# Reading a minibinder's interface with a fungal peptidase A2 domain

The surface in question belongs to the peptidase A2 domain-containing protein of Rhizophagus irregularis. It spans exposed strands, neighboring loops and one face of a helix, mixing nonpolar and aromatic side chains with charged ones. A 64-residue helical minibinder covers it, mainly with its third helix. Every structure and binding outcome here is a computational prediction, and none has been measured.

Target sequence: MPDDSDVKSKDLYEKVSEILNVKYLSDTTQELDEVNGILYGYSNRFFGVMTMNINDKIKNLIFLIDTGSPKTYITKEVLDSCLPNITNTYNPFSVILNKRHIAVNVSPVGSTFSDLNILGTDYMSVYRAKLDADFKQKILVLNLSLVIETKSNHSIFE

Starting binder: MIEDLFDKYGFTPEAREAARKLYEKLVSQGMEPEEAIAMIESYYLNFEGDQEELKNFIESLLAQ

Predicted starting complex, target first:
């Protein structure tokens, strides 16, 4: 198979970021709720924009949306740059992705996708995801439920 | 409800006790019950090990 179907860390910073109009690992003030993304490359791999909240600092991330992965992973780069206080990575640890708690693992060193954040079926099942992918337009939306409550007067009851 | 989660995944009595303590800790710290259940479910789904190892892992989270 041609190796051009693989996505590397460089592609997150450059090609995928450009298409999604987001700067990978940049700061933002707005947490996302749903995942908006693209089908990328000859293999039509699903990449979506997510936010990670670290003590009210919010980072833009790009995830491979992978219905074949039972687990959600972050890269060592994300760990080292964004989560310096996490020292035990043999067990899963909690992060906040798109306003939702998820226990994650770090991508195994030397794995095929070690350069990619992977959103697995763990996250999708816990948050009752609905994935809508358009293979003609090469766009996707992952709709999610169950968010971390923010106290807002815009709720229909309060 | 947290007990429905334990039944769904077949937690042993010892793992249930540890997970209830974690649930109560998270809620006491201000987490909504539904969020705490989701967080505990995500730990279960991502943990590699048997039920005794799961219990020990959950207990290590309580120590934080």
């Amino acid at each position: 198979m041609p190796d051009d179907s693989d996505v590397k860390s460089k592609d997150l910073y450059e090609k995928v970021s450009e298409i999604l109009n987001v700067k990978y690992l940049s700061d933002t003030t707005q947490e996302l709720d749903e995942v908006n993304g693209i089908l990328y490359g000859y293999s039509n791999r699903f990449f979506g924009v997510m936010t990670m909240n670290i003590n009210d600092k919010i980072k833009n991330l790009i995830f491979l949306i992978d219905t074949g992965s039972p687990k959600t992973y972050i890269t060592k780069e994300v760990l080292d740059s964004c989560l310096p206080n996490i020292t035990n990575t043999y067990n899963p640890f909690s992060v906040i992705l798109n306003k939702r708690h998820i226990a994650v693992n770090v991508s195994p060193v030397g794995s095929t996708f070690s350069d990619l954040n992977i959103l697995g079926t763990d996250y999708m099942s816990v948050y009752r995801a609905k994935l809508d992918a358009d293979f003609k337009q090469k766009i996707l939306v992952l709709n999610l439920s169950l968010v971390i409550e923010t106290k807002s007067n815009h709720s229909i009851f309060e | 409800m947290i007990e429905d989660l334990f039944d769904k995944y077949g937690f042993t009595p010892e793992a249930r006790e540890a997970a209830r303590k974690l649930y109560e800790k998270l809620v006491s710290q201000g987490m909504e019950p539904e969020e705490a259940i989701a967080m505990i479910e995500s730990y279960y789904l991502n943990f590699e090990g048997d039920q005794e190892e799961l219990k020990n892992f959950i207990e290590s989270l309580l120590a934080q």

All substitutions are in the binder. Each mutant is built on, and compared with, the incumbent, meaning the best design so far. The starting binder is the first incumbent.

## 1. Y43->L

Problem: What does Y43->L, in helix 3, do to predicted binding?

Solution: It is computed to be strongly unfavorable. Y43 rests against target P92, F93 and A103, whereas the leucine mutant has no reliable docking arrangement. Leucine is nonpolar, but probably lacks the reach and flat face that let a ring cover this patch.

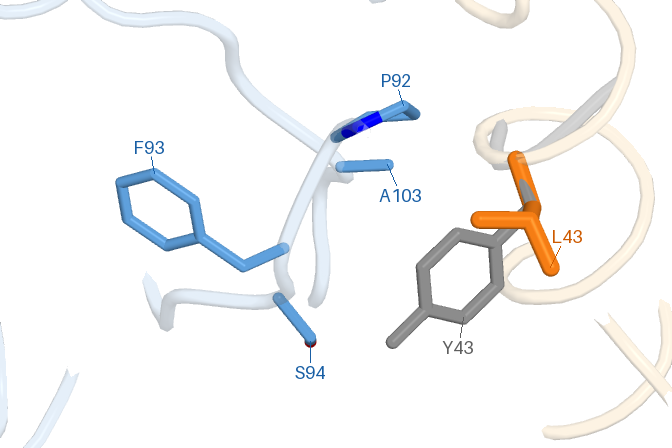
Y43->L is overlaid on the earlier pose beside target P92, F93 and A103, with the old side chain gray, the new one orange and target residues blue. These views use one predicted model apiece and draw its polar contacts as dashes; the text follows the consensus of the predictions, so the two can differ.

## 2. F47->H + F57->Y

Problem: How does F47->H + F57->Y, in helices 3 and 4, fare?

Solution: The pair is computed to be very unfavorable. Binder F47 grazes target N91 and P92, and binder F57 lies firmly against both. The mutant cannot be placed with confidence. Both new rings are more polar, which may suit the proline poorly, but neither can be blamed individually.

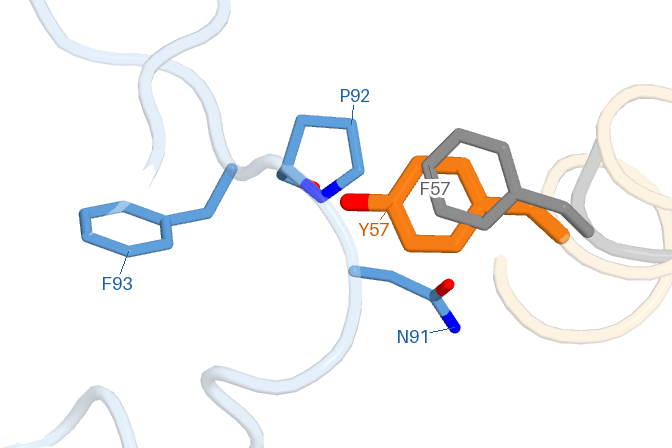
F57->Y is overlaid on the earlier pose near target N91, P92 and F93.

## 3. F57->P

Problem: What follows from F57->P, in helix 4?

Solution: The computed effect is heavily unfavorable, and no dependable pose emerges. Proline removes the ring that covers target N91 and P92. It also lacks the backbone NH needed for helical hydrogen bonding, so it may distort helix 4.

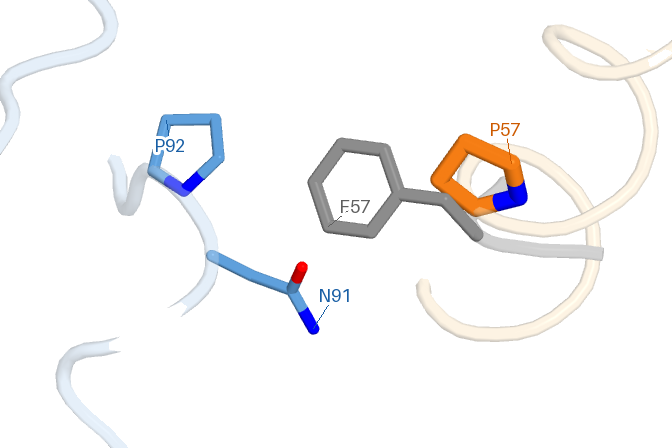
F57->P is shown with target N91 and P92.

## 4. E32->S + L45->A

Problem: How does E32->S + L45->A, in a loop and helix 3, compare with the incumbent?

Solution: It is computed to be far less favorable, with an uncertain binding position. Binder E32 has no consistent partner, while binder L45 leans on target D122. Shortening the leucine is the more obvious suspect, though the pairing leaves that unproven.

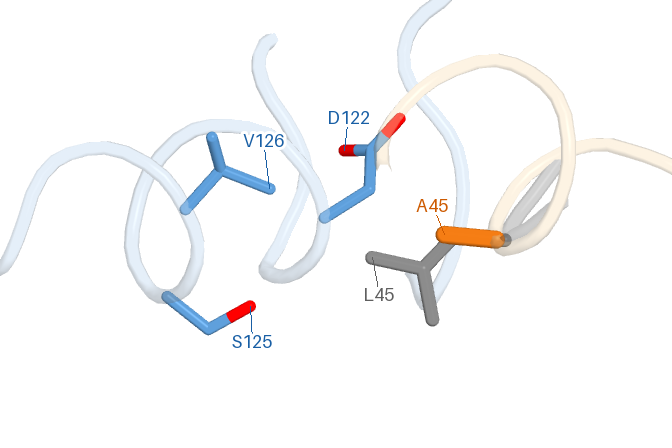
L45->A is overlaid on the earlier pose near target D122, S125 and V126.

## 5. E34->D + E48->R

Problem: What is the effect of E34->D + E48->R, in helix 3 and the following loop?

Solution: Together they are computed to be strongly unfavorable, and the docking becomes unreliable. Binder E34 touches target L146, and binder E48 forms a salt bridge with target K71. Arginine would put like charges together, while aspartate shortens the reach and favors helices less. Either could contribute.

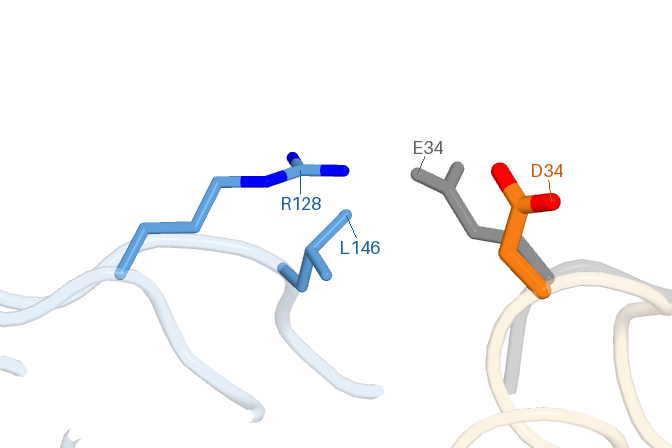
E34->D is overlaid on the earlier pose near target R128 and L146.

## 6. M31->L + N46->H

Problem: What comes of M31->L + N46->H, in a loop and helix 3?

Solution: This mutant is computed to be strongly favorable and becomes the incumbent. Binder N46 touches target K71, P92 and A103, hydrogen bonding to the A103 backbone and to D122. Histidine gives up those bonds, keeps P92 and A103, and meets target N105 with a new hydrogen bond. Binder L31 only brushes target H101, where methionine sits snugly.

Elsewhere, binder E32 gains target I148 and binder F47 settles onto target P92, while binder Y43 loses target F93. A ring that both packs and hydrogen bonds plausibly helps, but the credit belongs to the pair.

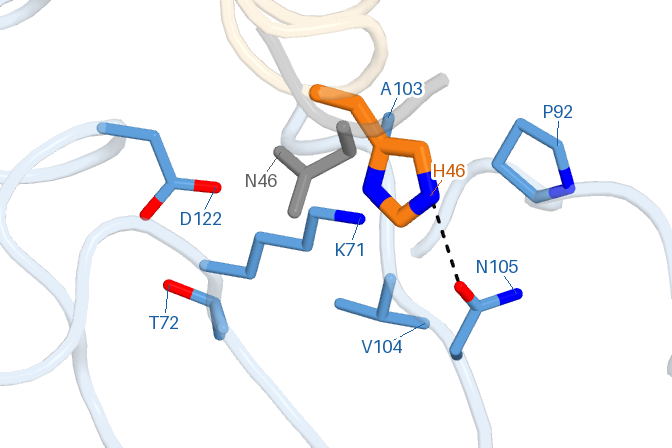
N46->H is shown with target K71, P92, A103, N105 and D122.

## 7. A38->V

Problem: How does A38->V, in helix 3, affect predicted binding?

Solution: The substitution is computed to be unfavorable. Valine keeps alanine's contact with target Y127 and adds target L146, but the binder shifts. Despite new contacts elsewhere, binder S42 loses target I102 and its hydrogen bond to the target A103 backbone. The branched side chain seems to lever the helix off the strand.

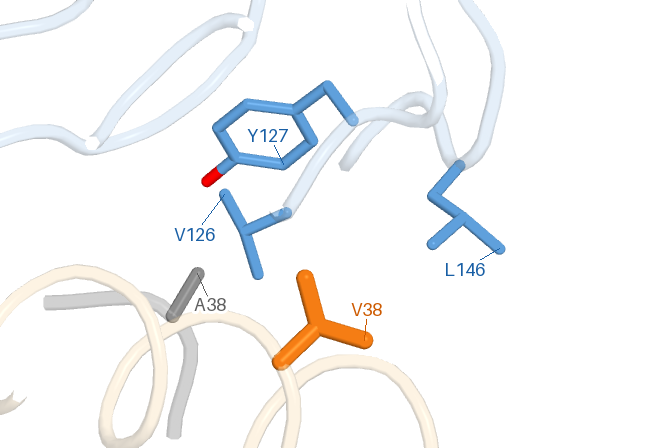
A38->V is shown with target V126, Y127 and L146.

## 8. E48->L

Problem: What happens with E48->L, in the loop after helix 3?

Solution: The computed result is unfavorable. Leucine touches target P70 and K71 but cannot keep the salt bridge to K71. The binder slides, gaining some contacts while its A38 leaves target Y127 and its S42 leaves target I102. The charge pair probably helps hold the helix in register.

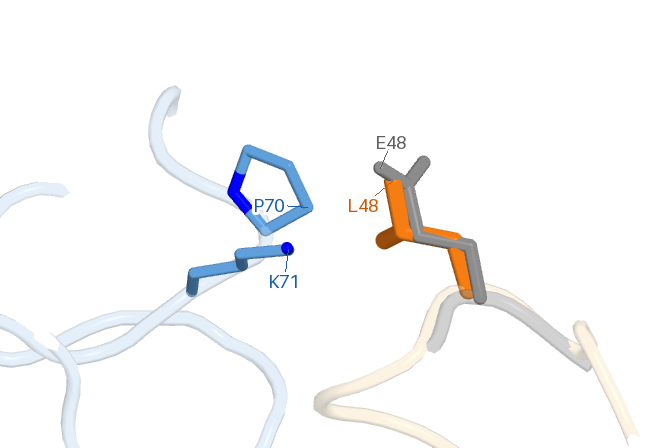
E48->L is shown with target P70 and K71.

## 9. A38->Y

Problem: How does the design respond to A38->Y, in helix 3?

Solution: Tyrosine is computed to be severely unfavorable, leaving no trustworthy pose. Alanine's methyl group already reaches target Y127, so a large ring probably has nowhere to go. This agrees with the milder loss for valine.

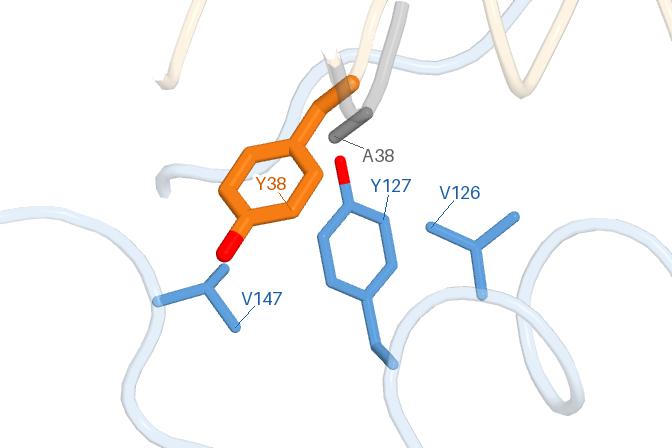
A38->Y is shown with target V126, Y127 and V147.

## 10. Y9->S

Problem: What does Y9->S, in helix 1, change?

Solution: It is computed to be highly unfavorable. Tyrosine only skims target S125, and serine has no lasting partner. Yet the pose moves, separating binder E32, Y43 and H46 from target I148, P92 and N105, respectively. Such a faint contact hardly explains this; the ring may instead support the binder's own fold.

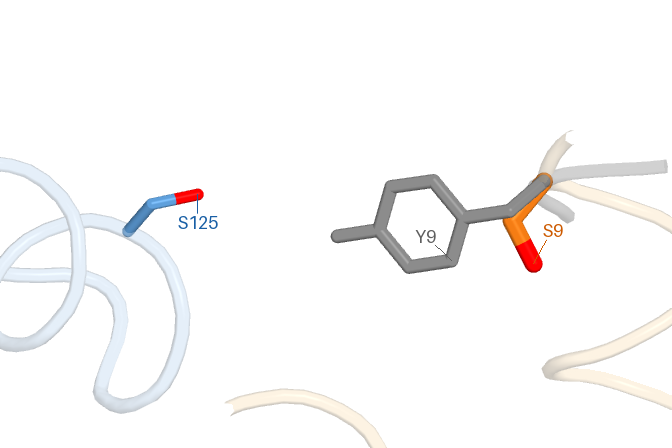
Y9->S is shown with target S125.

## 11. M39->L

Problem: Where does M39->L, in helix 3, leave predicted binding?

Solution: Leucine is computed to be favorable, and this mutant is the new incumbent. It retains methionine's contacts with target S94 and H101 and adds target I102. Binder L31 also closes onto target H101. A compact, less flexible nonpolar side chain appears to fit these strands better.

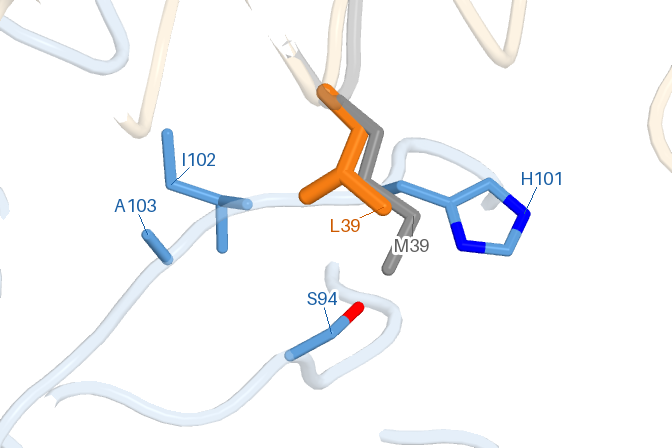
M39->L is shown with target S94, H101, I102 and A103.

## 12. E34->Q

Problem: What results from E34->Q, in helix 3?

Solution: The computed outcome is strongly unfavorable, with no convincing placement. In the incumbent, E34 has only glancing contact with target V147 and I148, which does not explain the loss. Glutamine is similar in size, so the missing charge may matter.

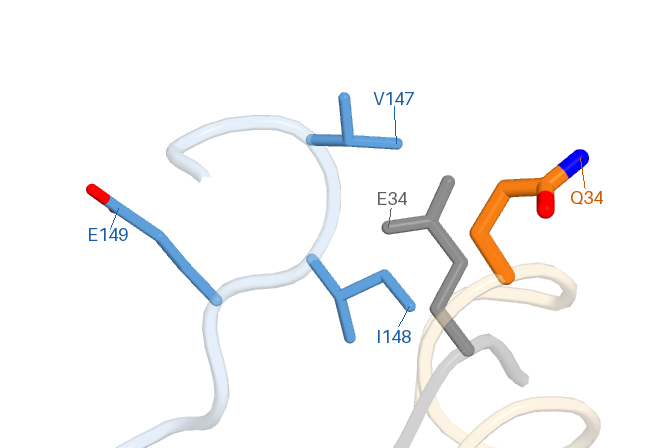
E34->Q is shown with target V147, I148 and E149.

## 13. E35->I

Problem: How does E35->I, in helix 3, fare?

Solution: It is computed to be very unfavorable. Glutamate lies against target H101, V147 and I148, whereas isoleucine meets target Y127 in a displaced pose. Binder E34 gains a salt bridge to target R128, but binder L31, A38 and L39 lose target H101, Y127 and S94, respectively. A long, flexible polar side chain may bridge this gap better than a branched one.

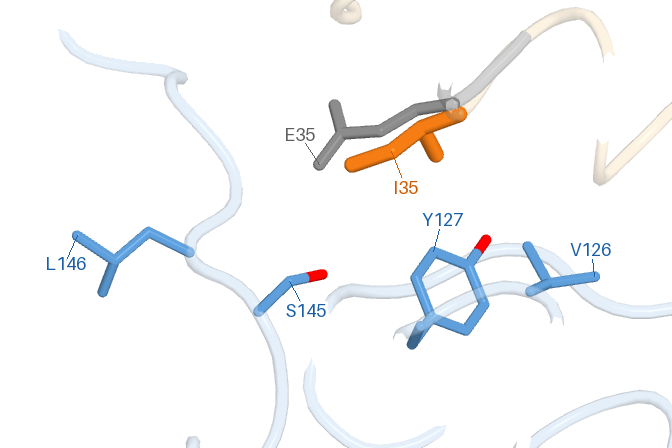
E35->I is shown with the old binder overlaid on the new pose, near target V126, Y127 and L146.

## 14. Y43->I + L45->A

Problem: What does Y43->I + L45->A, both in helix 3, do?

Solution: The combination is computed to be heavily unfavorable, and the binder docks differently. Position 43 trades target P92 and A103 for V126, while position 45 loses target D122 and finds no stable replacement. The result fits the earlier loss on removing the Y43 ring, although the two effects cannot be separated.

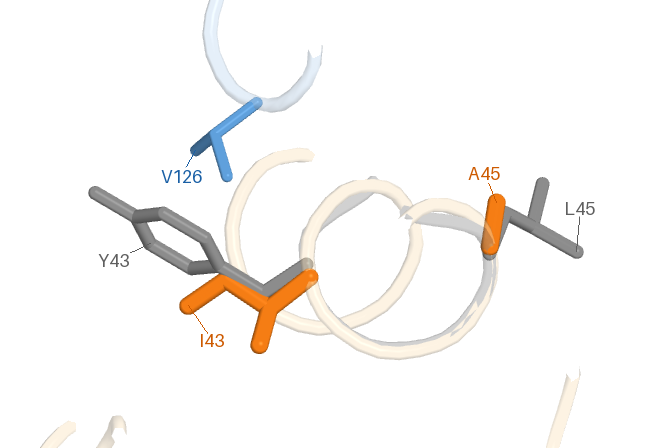
Y43->I + L45->A is shown with the old binder overlaid on the new pose, near target V126.

## 15. E35->H + A38->I

Problem: How does E35->H + A38->I, one turn apart in helix 3, compare?

Solution: This pair is computed to be far less favorable and yields no credible pose. It replaces the glutamate spanning target H101, V147 and I148 and enlarges the alanine facing target Y127. Crowding is plausible, given the other mutants at 38, but either substitution could be responsible.

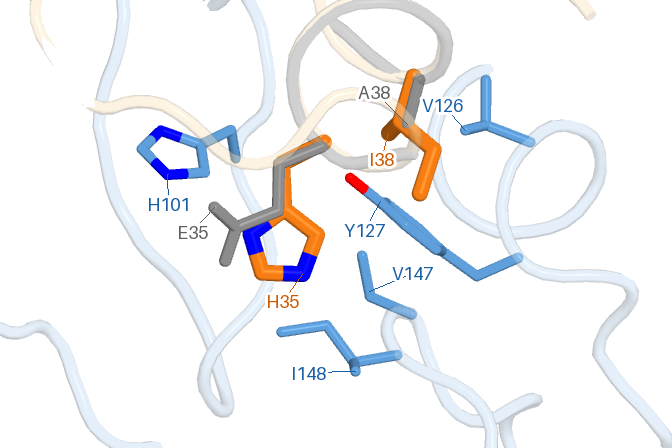
E35->H + A38->I is overlaid on the earlier pose near target H101, Y127, V147 and I148.

## 16. E32->L

Problem: What is the effect of E32->L, in the loop before helix 3?

Solution: It is computed to be essentially neutral, so the incumbent stays. Glutamate touches target I148, and leucine touches target K151 instead. One peripheral contact seems about as useful as the other.

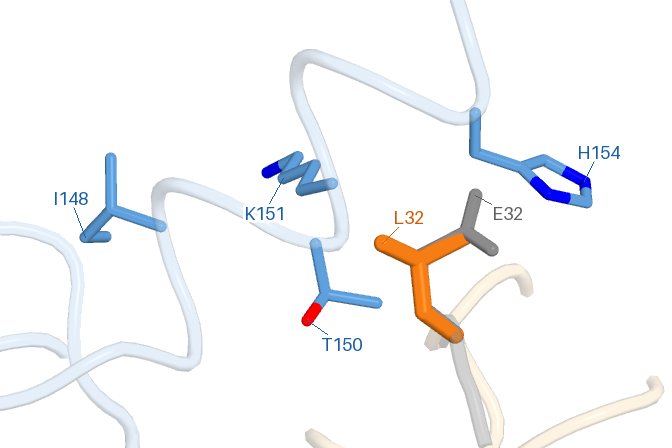
E32->L is shown with target I148 and K151.

## 17. H46->Y

Problem: What follows from H46->Y, in helix 3?

Solution: The substitution is computed to be favorable and joins the incumbent. Histidine by now touches target K71, P92 and N105, with a hydrogen bond to N105. Tyrosine preserves all of this, and its backbone adds a hydrogen bond to K71. The larger ring may seat the helix better while still offering a polar group.

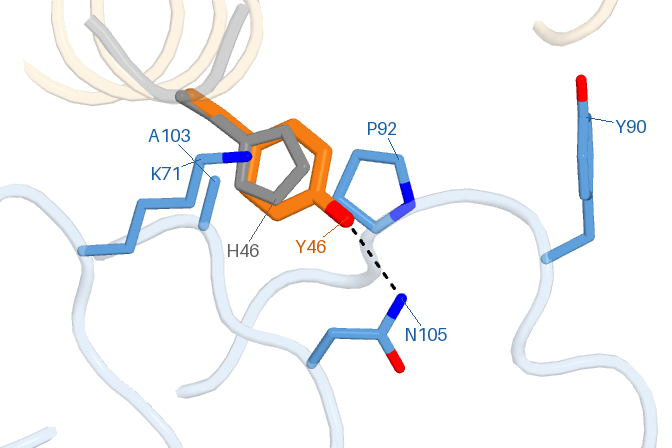
H46->Y is shown with target K71, Y90, P92, A103 and N105.

## 18. D4->E

Problem: How does D4->E, in helix 1, affect predicted binding?

Solution: The computed effect is neutral, and the substitution is not kept. Neither residue contacts the target consistently, and the charge is the same, so the extra methylene presumably has little to influence.

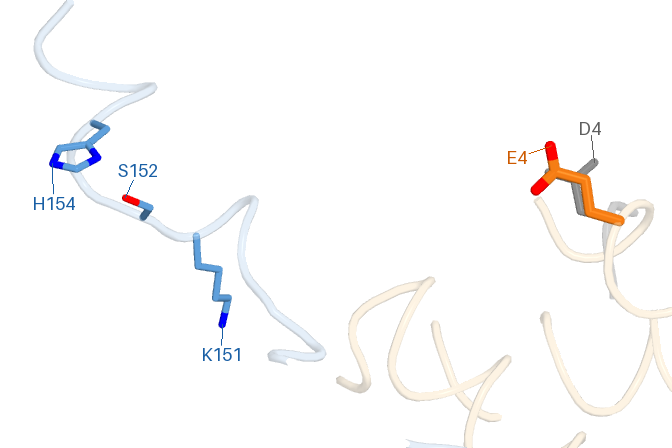
D4->E is shown with target K151, S152 and H154.

## 19. S42->E

Problem: What comes of S42->E, in helix 3?

Solution: Glutamate is computed to be strongly unfavorable, and the binder's position becomes uncertain. Serine nestles against target I102 and donates a likely short-range anchor, a hydrogen bond to the target A103 backbone. Glutamate probably cannot fit there or make the same bond, and would bury a charge.

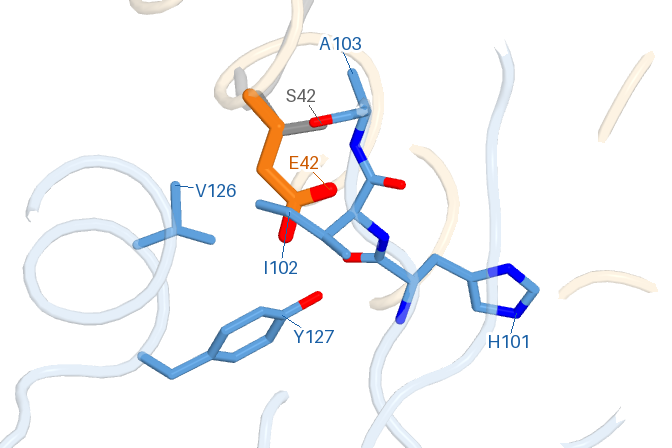
S42->E is overlaid on the earlier pose near target H101, I102, A103, V126 and Y127.

## What this target wants from a binder

The best design carries M31->L + M39->L + N46->Y. It is computed to be much more favorable than the start, and its interface is predicted with confidence.

Final binder: MIEDLFDKYGFTPEAREAARKLYEKLVSQGLEPEEAIALIESYYLYFEGDQEELKNFIESLLAQ

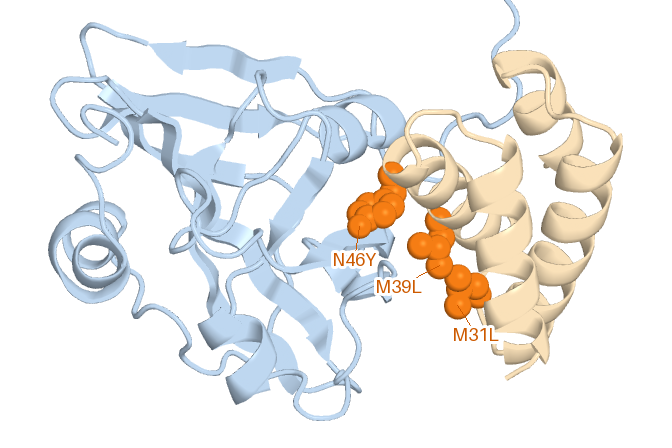
The final complex has the target in pale blue, the binder in pale orange and the side chains that differ from the start as orange spheres.

The predictions favor a closely seated helix 3, with small residues where it runs nearest the target: binder A38 against target Y127, and binder S42 bonded to the target A103 backbone. Between them, binder position 39 prefers leucine to methionine over target S94, H101 and I102.

Aromatic rings gather around target P92, supplied by binder Y43, Y46, F47 and F57. Position 46 does best with tyrosine, which also hydrogen bonds to target N105. Binder E48 provides a negative charge for target K71, and glutamate is preferred at binder 34 and 35. Binder L31, E41 and L45 cover target H101, V126 and D122, respectively, though none is tested alone.

The predictions argue against bulk at binder 38, a long charged residue at 42, and loss of the rings at 9, 43 or 57. Binder positions 4 and 32 tolerate E and L, respectively. Above all, they disfavor extra nonpolar contact that comes at the price of moving the helix off its seat.